# Side-chain requirements for a nanobody against rice phosphopantothenate–cysteine ligase 2

A helical surface that mixes small nonpolar side chains with charged and amide groups poses a chemical problem: a binder must cover the former without stripping the latter of water and leaving them unpaired. Phosphopantothenate–cysteine ligase 2 from Oryza sativa subsp. japonica presents such a surface to the 119-residue nanobody examined here. All structures and binding effects are computed, not measured.

Target sequence: MAADPTTGGGEAESFFRAAPPLRDQDRVAGDLADFVARHSGSGGGGRLAGVVCVTSGGTTVPLEQRCVRYIDNFSSGQRGAASTEYFLKAGYAVIFIYRRGSKQPYCRFLPEDSFLDLFELGEESDIQVPESHAAVVKTAIRNYRKAIDEGLLLKLPFTTIFEYLQLLQMVGTAMNCLGRQGMFYLAAAVSDFYVPWESMAKHKIESASGPLNMQLNQVPKMLFILRKQWAPSAFCVSFKLETDPDILLQKAEAALRKYGMNVVVANELANYKDVVVMVTSNGRTTVRRPSKEDDVEEQLIDLLVEMHSEHIMQLNQDVHKLT

Starting nanobody: EVQLVESGGGVVQPGGSLRLSCAASGFNFNAYLLVWYRQAAGIERELIASIFRDKATWYVDSVKGRFTISRDNSENTMYLQMNSLRAEDTGLYYCATAYLKQEQIEDVWGQGTLVTVSS

The predicted pose of the binder on its target:
């Protein structure tokens, strides 16, 4: 059962109280408050389509306070990075909460293990980009710099489940003032369990003591808290990934109802780059990329932007912040 | 405790000037943007001016050129200089910010200071 709304998510409060402090939290909060304020103006046709928080990559669960070892809930971050590019193209401002080392917007083409292949030395040791890569690199630089310099992209890195949920809480509460203009696109692979920080060894756990025994606590159901407390008017999109297609849509529909999501994007592991199913209260919409040279995210984001626009148009029904 | 306290409101004739102050305490003033809202009778609060940490400013069109927002980080005080006041500027003026409290971004508001523009 989800946390009782009248008690304000006591499990979430316990989780955050027990978590290590977020590094640079005042600076992050200031950057976030500035970003939200810059994009929360009076509105008007043709300015911003909205503000979206995209989460991307996977969380880790540290096993020691000075973490040498961790449990990894892996995701490359491809979905979040690609989606961020398409949200920016659609006129959104994006808060990108991402796993350090995961795929980044406009950088998805980079050969991670062979990064130096993008460069060569010319005469006099000049650094050049070979002609075969020049157009792609030039476009990536142009798009990235535009997004950053115009203040349309705020990047907030995480590694651990603690950092992830601390950032999500901060962003969720900061975006509450945006009302229906806010969207959450929760593509990150989030751990279900964690080791409480206070019960964690400070240094590397020694193997000489035999089997390792540790207590894992369940991560609070933060999707519910986000929907009920932090940003109740926002348009919320979550993801469901399964290996078994027979149960995928049932689980996506169950998640839609359980967490009050506006959309649950259903993915099958075997073909998640090719096809997704958008599950809403109105039914299912299948999105399929035309070829393997295309991103499924392009059409997915186009449809989400349309749905979000309809959500915003219910503005007269918005729950305004109490003054 | 976190507090924002407005002052400087009053009665002024059209075309006149007022300077509002917002004294802040209980949080790291330098780390956050600050804003002014106004509320006319029977109308919801309207954001009219913002001043960011880097002192960049924003104004709603109806006050642009007439109002100037500023901040003095050494005195933890934000100001609103209001010139060329009009009858439609009458209302309750609030300062506000959003700050980090226990890992959440929370709004804090002053109690408001009344500005009346009348002949």
């Amino acid at each position: 059962m989800a946390a009782d709304p009248t008690t304000g998510g006591g499990e979430a409060e316990s989780f955050f109280r027990a978590a290590p402090p977020l590094r640079d939290q005042d600076r992050v909060a200031g950057d976030l408050a500035d970003f939200v304020a810059r994009h929360s103006g009076s509105g008007g046709g043709g300015r911003l389509a909205g503000v979206v928080c995209v989460t991307s990559g996977g969380t880790t669960v540290p096993l020691e306070q000075r973490c040498v070892r961790y449990i990894d809930n892996f995701s490359s971050g491809q979905r979040g990075a690609a989606s961020t590019e398409y949200f920016l193209k659609a006129g959104y401002a994006v808060i990108f909460i991402y796993r350090r080392g995961s795929k980044q917007p406009y950088c998805r083409f980079l050969p991670e293990d062979s990064f130096l292949d993008l460069f060569e030395l010319g005469e006099e040791s000049d650094i050049q980009v070979p002609e075969s890569h020049a157009a792609v690199v030039k476009t990536a630089i142009r798009n990235y710099r535009k997004a950053i310099d115009e203040g349309l992209l705020l990047k907030l890195p995480f590694t651990t489940i603690f950092e992830y949920l601390q950032l999500l809480q901060m962003v969720g509460t900061a975006m509450n003032c945006l009302g229906r203009q806010g969207m959450f696109y929760l593509a990150a692979a989030v751990s279900d369990f964690y080791v409480p920080w206070e019960s964690m060894a400070k240094h590397k756990i020694e193997s000489a003591s035999g089997p390792l025994n540790m207590q894992l606590n369940q991560v609070p159901k933060m999707l519910f808290i986000l929907r009920k407390q932090w940003a109740p008017s926002a348009f919320c999109v979550s993801f469901k990934l399964e290996t078994d297609p027979d149960i995928l849509l049932q689980k996506a529909e169950a998640a839609l109802r359980k967490y009050g999501m506006n959309v649950v994007v259903a993915n099958e592991l075997a073909n998640y780059k090719d096809v997704v199913v958008m599950v809403t209260s109105n039914g299912r919409t299948t999105v399929r990329r035309p070829s393997k040279e295309d991103d499924v995210e392009e059409q997915l984001i186009d449809l989400l932007v349309e749905m979000h626009s309809e959500h915003i148009m219910q503005l007269n029904q918005d729950v305004h912040k109490l003054t | 405790e976190v507090q924002l306290v407005e002052s400087g409101g009053g009665v002024v004739q059209p075309g006149g000037s007022l300077r509002l102050s917002c004294a802040a305490s209980g949080f790291n003033f330098n780390a956050y943007l600050l804003v002014w809202y106004r509320q006319a009778a029977g109308i919801e609060r309207e954001l009219i001016a913002s001043i960011f940490r880097d002192k960049a400013t924003w104004y709603v069109d109806s006050v642009k050129g007439r109002f100037t927002i500023s901040r003095d980080n050494s005195e933890n005080t934000m100001y609103l200089q209001m010139n060329s006041l009009r009858a439609e500027d009458t209302g309750l003026y609030y300062c506000a910010t959003a700050y980090l409290k226990q890992e959440q971004i929370e709004d804090v508001w002053g109690q408001g200071t009344l500005v009346t523009v009348s002949s």

Numbering is sequential along each chain and follows no antibody scheme. Initially, the binder's first recognition loop, CDR1, lays Tyr32 on target Ala29 and Gly30, and Leu33 on target Ala33 and Ala37. In CDR2, Phe52 rests on the same helix, while Arg53 forms salt bridges with target Asp31 and Asp34, and Asp54 with target Arg38. CDR3 spans this helix and the one bearing target Met170. Each design is made from the running best, beginning with this nanobody.

## 1. I105Q

The predicted outcome for I105Q, compared with the starting nanobody, is a large loss. Binder Ile105 in CDR3 sits against target Ala29, Met170, Thr173 and Ala174, with a backbone hydrogen bond to Thr173. With glutamine, the binder cannot be placed reliably, plausibly because an amide is costly to bury in this mostly nonpolar patch.

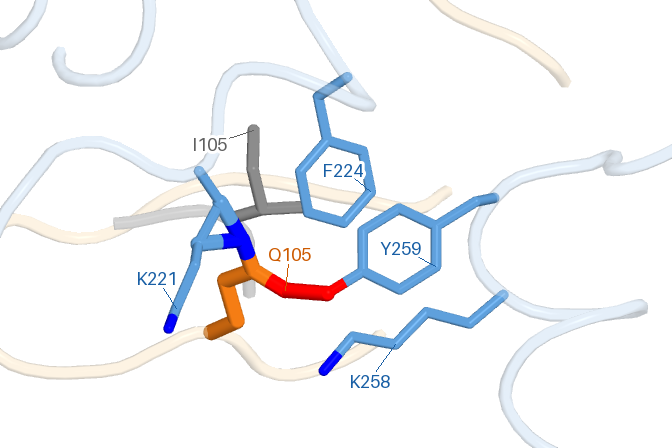
I105Q with the old binder laid onto the new pose, showing the old side chain in gray, the new in orange, and target Lys221, Phe224, Lys258 and Tyr259 in blue. Throughout, dashed lines are the polar contacts of just the one model drawn; the description keeps to bonds found in a majority of the models.

## 2. A98G

Owing to A98G, the modelled complex weakens sharply. Binder Ala98 in CDR3 only grazes target Ala33, yet removing its methyl group leaves no dependable binding geometry. So slight a contact hardly explains the result; glycine may instead loosen the base of the loop.

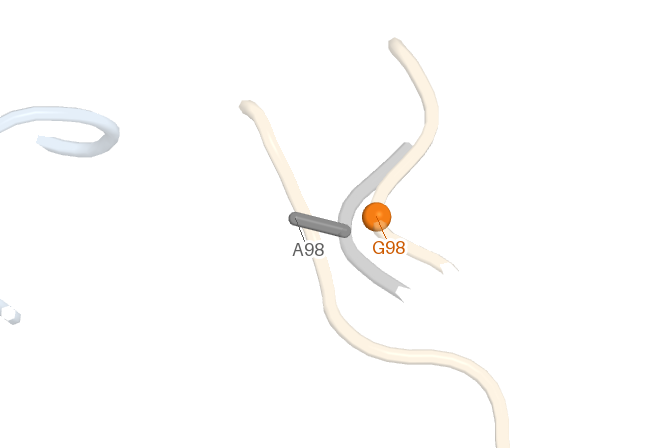
A98G, with no target residue near enough to be drawn.

## 3. A98I

Following A98I, the complex shows impaired predicted binding. Isoleucine makes fuller contact with target Ala33 than alanine does, and binder Glu44 gains a hydrogen bond to target His320. However, binder Asp54, Leu100 and Glu103 lose their respective interactions with target Arg38, Met170 and Gln166. The added bulk may shift the binder on the helices.

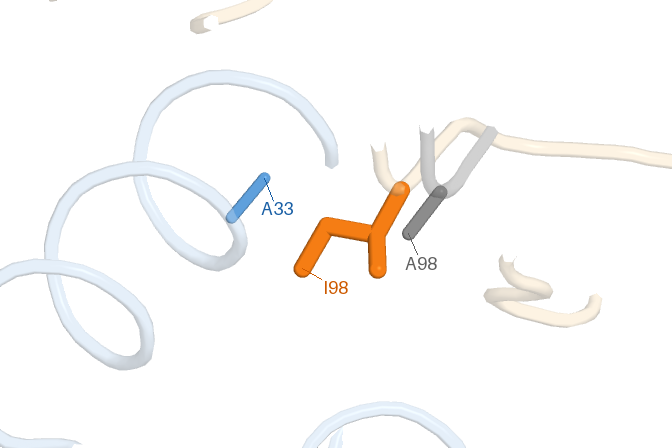
A98I beside target Ala33.

## 4. A98V

As modelled, A98V is a gain for binding, and it enters the running best. Valine brushes target Ala33 as lightly as alanine, so the contacts do not explain the improvement. Taken with glycine and isoleucine, it suggests that an intermediate size supports the loop without displacing it.

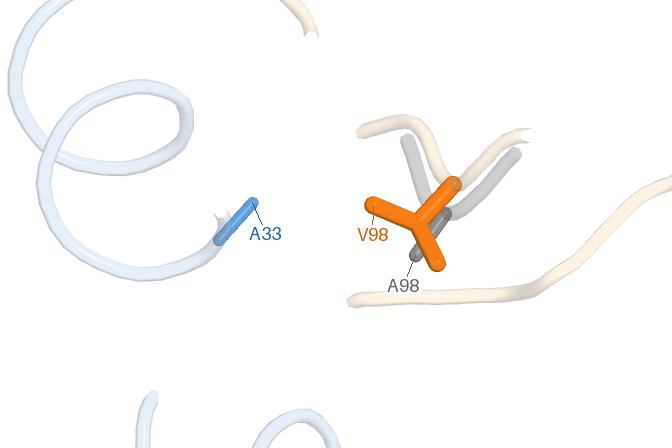
A98V beside target Ala33.

## 5. E103G

With E103G swapped in, the nanobody ends up a stronger predicted binder, and the mutation is carried forward. In the running best, CDR3 Glu103 lies against target Gln166; glycine only skims target Gln166, Gln169 and Met170. Binder Gln104 also loses its hydrogen bond to target Gln169. Since contact diminishes, the benefit may come from backbone freedom or from no longer partly burying a carboxylate.

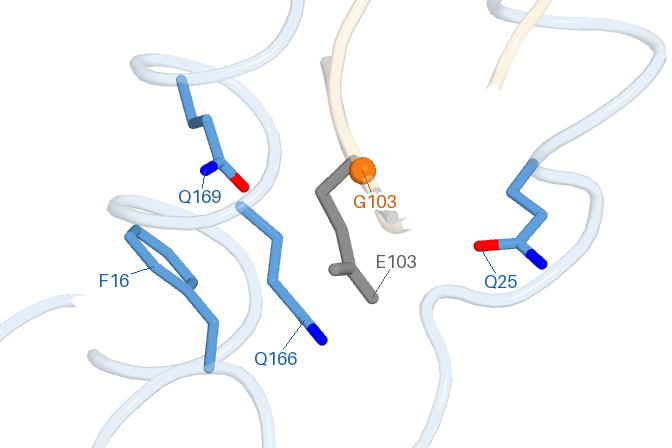
E103G with target Phe16, Gln25, Gln166 and Gln169.

## 6. A56M

Against the running best, the computed outcome for A56M is a large loss. Binder Ala56 in CDR2 has no persistent target contact, and the methionine variant finds no reliable placement. The contacts offer no explanation, although a longer side chain might disturb the loop.

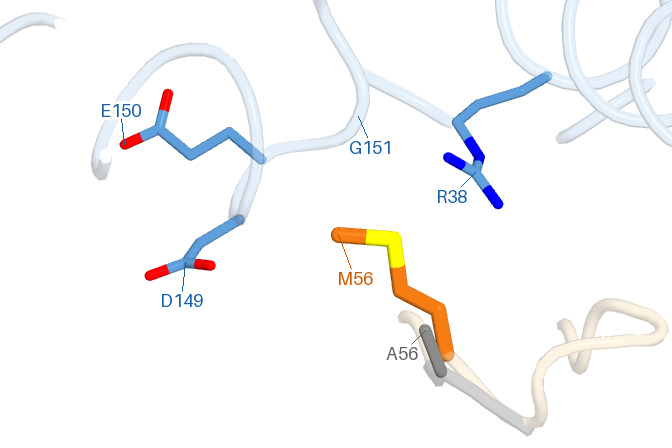
A56M with the old binder overlaid on the new pose, showing target Arg38, Asp149, Glu150 and Gly151.

## 7. Y32R, W58Y and I105L

Owing to Y32R, W58Y and I105L together, the complex is predicted to weaken greatly. Beforehand, binder Tyr32 covers target Ala29 and Gly30, binder Ile105 fills the nonpolar patch, and binder Trp58 makes no lasting contact. The variant's position is too uncertain to assign contacts. Arginine may cover small nonpolar residues poorly, but no single mutation can be blamed.

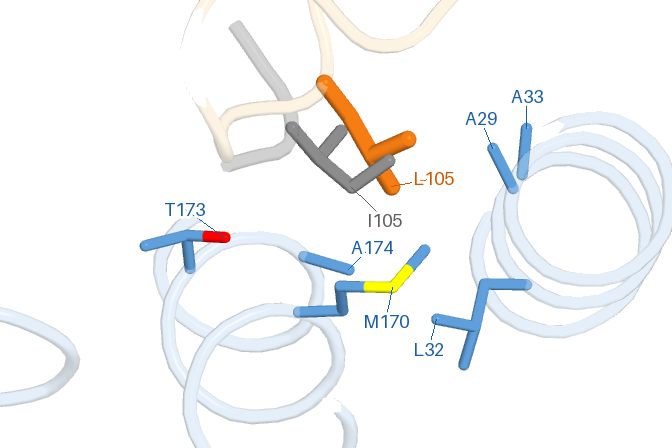
I105L among target Ala29, Leu32, Ala33, Met170, Thr173 and Ala174.

## 8. L33T, G103T and I105E

Following L33T, G103T and I105E, predicted binding is severely impaired. No trustworthy arrangement of the complex emerges. Binder Leu33, on target Ala33 and Ala37, and binder Ile105, on the nonpolar patch, both give way to polar residues, while threonine restricts the lightly contacting position 103. Lost hydrophobic burial is a likely cause, though the effects are inseparable.

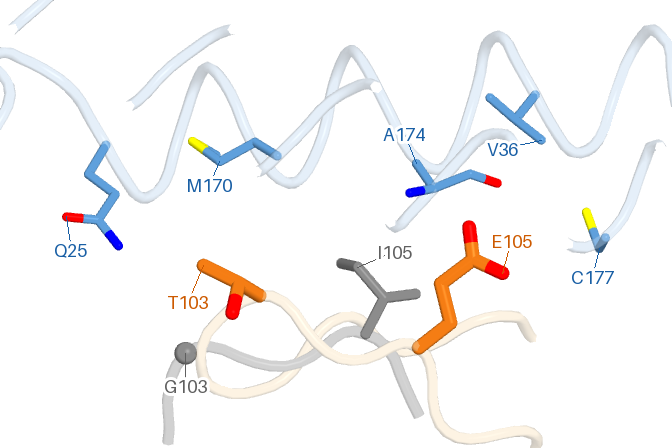
I105E and G103T with the old binder overlaid on the new pose, showing target Gln25, Val36, Met170, Ala174 and Cys177.

## 9. F52Y

On the computed evidence, F52Y is a large loss for binding. Binder Phe52 lies across target Asp34, Ala37 and Arg38, whereas the tyrosine variant has no well-defined placement. The two differ only by a hydroxyl, which may lack room or a hydrogen-bonding partner here.

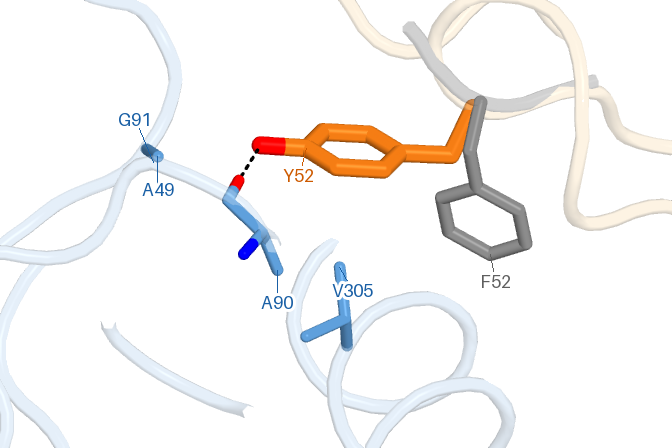
F52Y with the old binder overlaid on the new pose, showing target Ala49, Ala90, Gly91 and Val305.

## 10. Y32Q, L33N, F52R and L100W

Swapping in Y32Q, L33N, F52R and L100W yields a far weaker predicted binder. Three binder side chains lining the target helix from Ala29 to Arg38 become more polar, and binder Leu100, which meets target Gln25, Ala29 and Met170, becomes bulkier. The new contacts cannot be established, but losing so much nonpolar surface probably contributes.

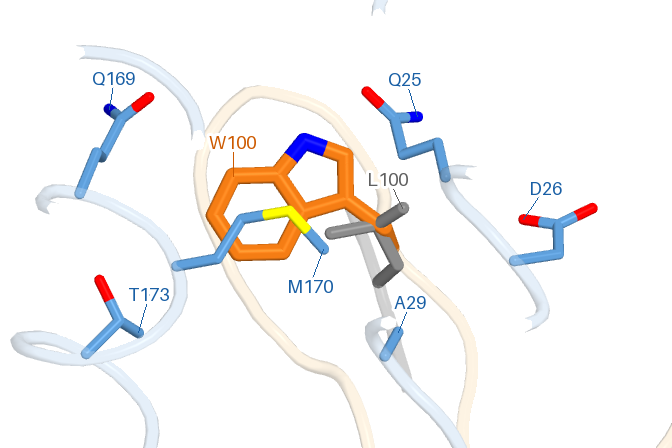
L100W with target Gln25, Asp26, Ala29, Gln169, Met170 and Thr173.

## 11. A31Y, W58L, Q104A and I105M

The predicted outcome for A31Y, W58L, Q104A and I105M is a slight gain, and all four enter the running best. Where binder Ala31 grazes target Gly30, tyrosine reaches target Asp26 and Arg27, and binder Asn28 and Tyr32 gain hydrogen bonds to that aspartate. Binder Leu58 brushes target Gly43, whereas tryptophan has no steady partner.

Binder Ala104 keeps contact with target Gln169 and Thr173, and binder Met105 preserves the isoleucine's interactions. Binder Arg53, however, loses contact with target Gly30 and Asp34, including the salt bridge to the latter. Broader CDR1 contact may narrowly outweigh this cost, but no mutation is tested alone.

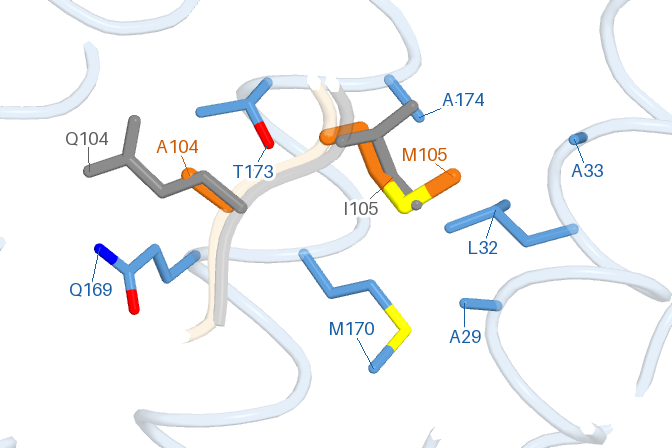
I105M and Q104A with target Ala29, Leu32, Ala33, Gln169, Met170, Thr173 and Ala174.

## 12. L100M, G103M, A104S and M105Y

Owing to L100M, G103M, A104S and M105Y, the modelled complex weakens markedly. Binder Met100 loses target Gln25, which binder Met103 now contacts along with the residues glycine only skims. Binder Ser104 hydrogen-bonds to target Gln169, and binder Tyr105 adds target Leu32, Ala33 and a hydrogen bond to the Ala29 backbone.

Binder Arg53 regains contact with target Gly30 and Asp34, but binder Asn28 and Tyr32 release target Asp26. A bulkier CDR3 may gain its contacts at the expense of the overall fit.

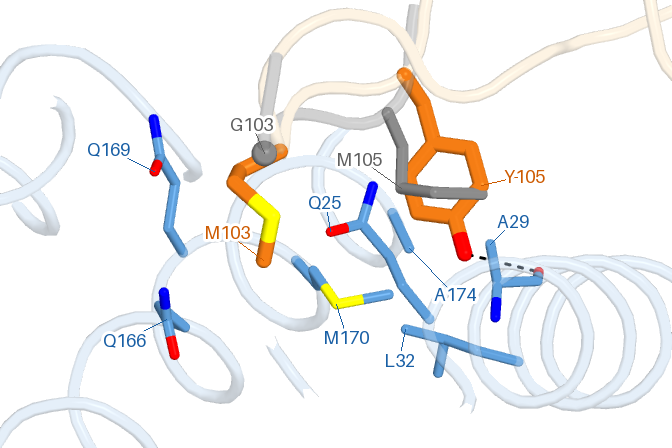
M105Y and G103M with target Gln25, Ala29, Leu32, Gln166, Gln169, Met170 and Ala174.

## 13. L100W

Following L100W alone, the complex shows impaired computed binding. Tryptophan keeps leucine's partners, reaches target Gln169 and hydrogen-bonds to target Gln25. Binder Arg53, Gly103 and Met105 also gain interactions with target Asp34, Gln169 and Ala33, respectively. In exchange, binder Leu33 leaves target Ala37, binder Ala104 leaves target Gln169, and binder Arg53 loses a hydrogen bond to the target Arg27 backbone. The large ring appears to reseat the binder less favorably.

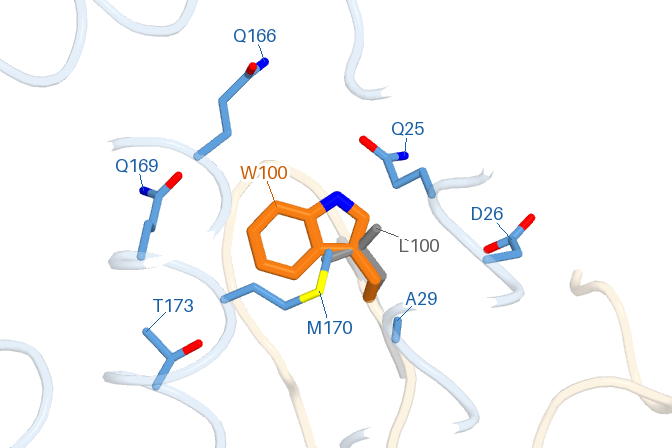
L100W with target Gln25, Asp26, Ala29, Gln166, Gln169, Met170 and Thr173.

## 14. Q102S, A104T and M105T

As modelled, the combination of Q102S, A104T and M105T is a large loss for binding. In the running best, binder Gln102 grazes target Gln169, binder Ala104 meets target Gln169 and Thr173, and binder Met105 covers the nonpolar patch. The variant cannot be positioned with confidence. Thr105 may be too short and polar for that patch, although the other mutations could contribute.

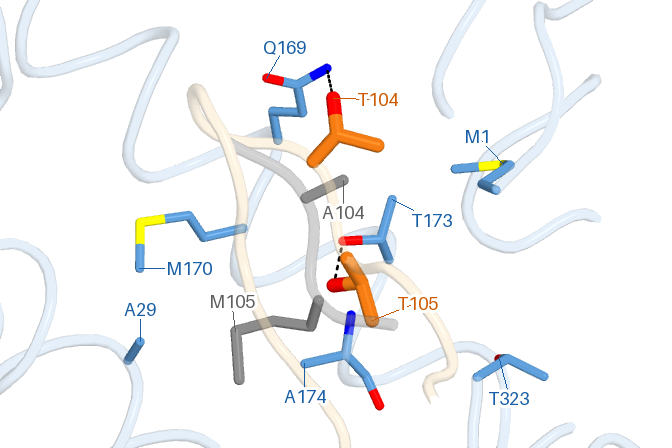
M105T and A104T with target residues including Ala29, Gln169, Met170, Thr173 and Ala174.

## What the predictions favor

The overall best is design 11, which carries A31Y, W58L, A98V, E103G, Q104A and I105M. Its interface is confidently modelled, and it is predicted to bind far better than the start.

Final sequence: EVQLVESGGGVVQPGGSLRLSCAASGFNFNYYLLVWYRQAAGIERELIASIFRDKATLYVDSVKGRFTISRDNSENTMYLQMNSLRAEDTGLYYCATVYLKQGAMEDVWGQGTLVTVSS

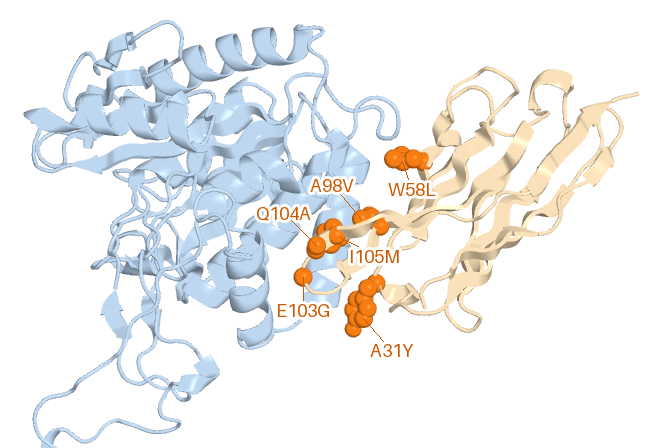
The final complex, with the target pale blue, the binder pale orange and side chains that differ from the start as orange spheres.

The predictions favor a hydrophobic core with polar contacts around it. Binder position 105 takes isoleucine or methionine against target Ala29, Met170, Thr173 and Ala174, alongside binder Leu100. Binder Tyr32, Leu33 and Phe52 cover the alanine-rich helix, though only Phe52 is tested alone. Around this core, binder Asn28 and Tyr31 engage target Asp26, while binder Arg53 and Asp54 pair with target Asp31 and Arg38.

At binder positions with little contact, the preferences are valine at 98, glycine at 103 and alanine over methionine at 56. The predictions argue against polar residues at 105, tyrosine at 52, tryptophan at 100, and glycine or isoleucine at 98. They also disfavor enlarging CDR3 side chains when the added contacts come at the cost of others across the interface.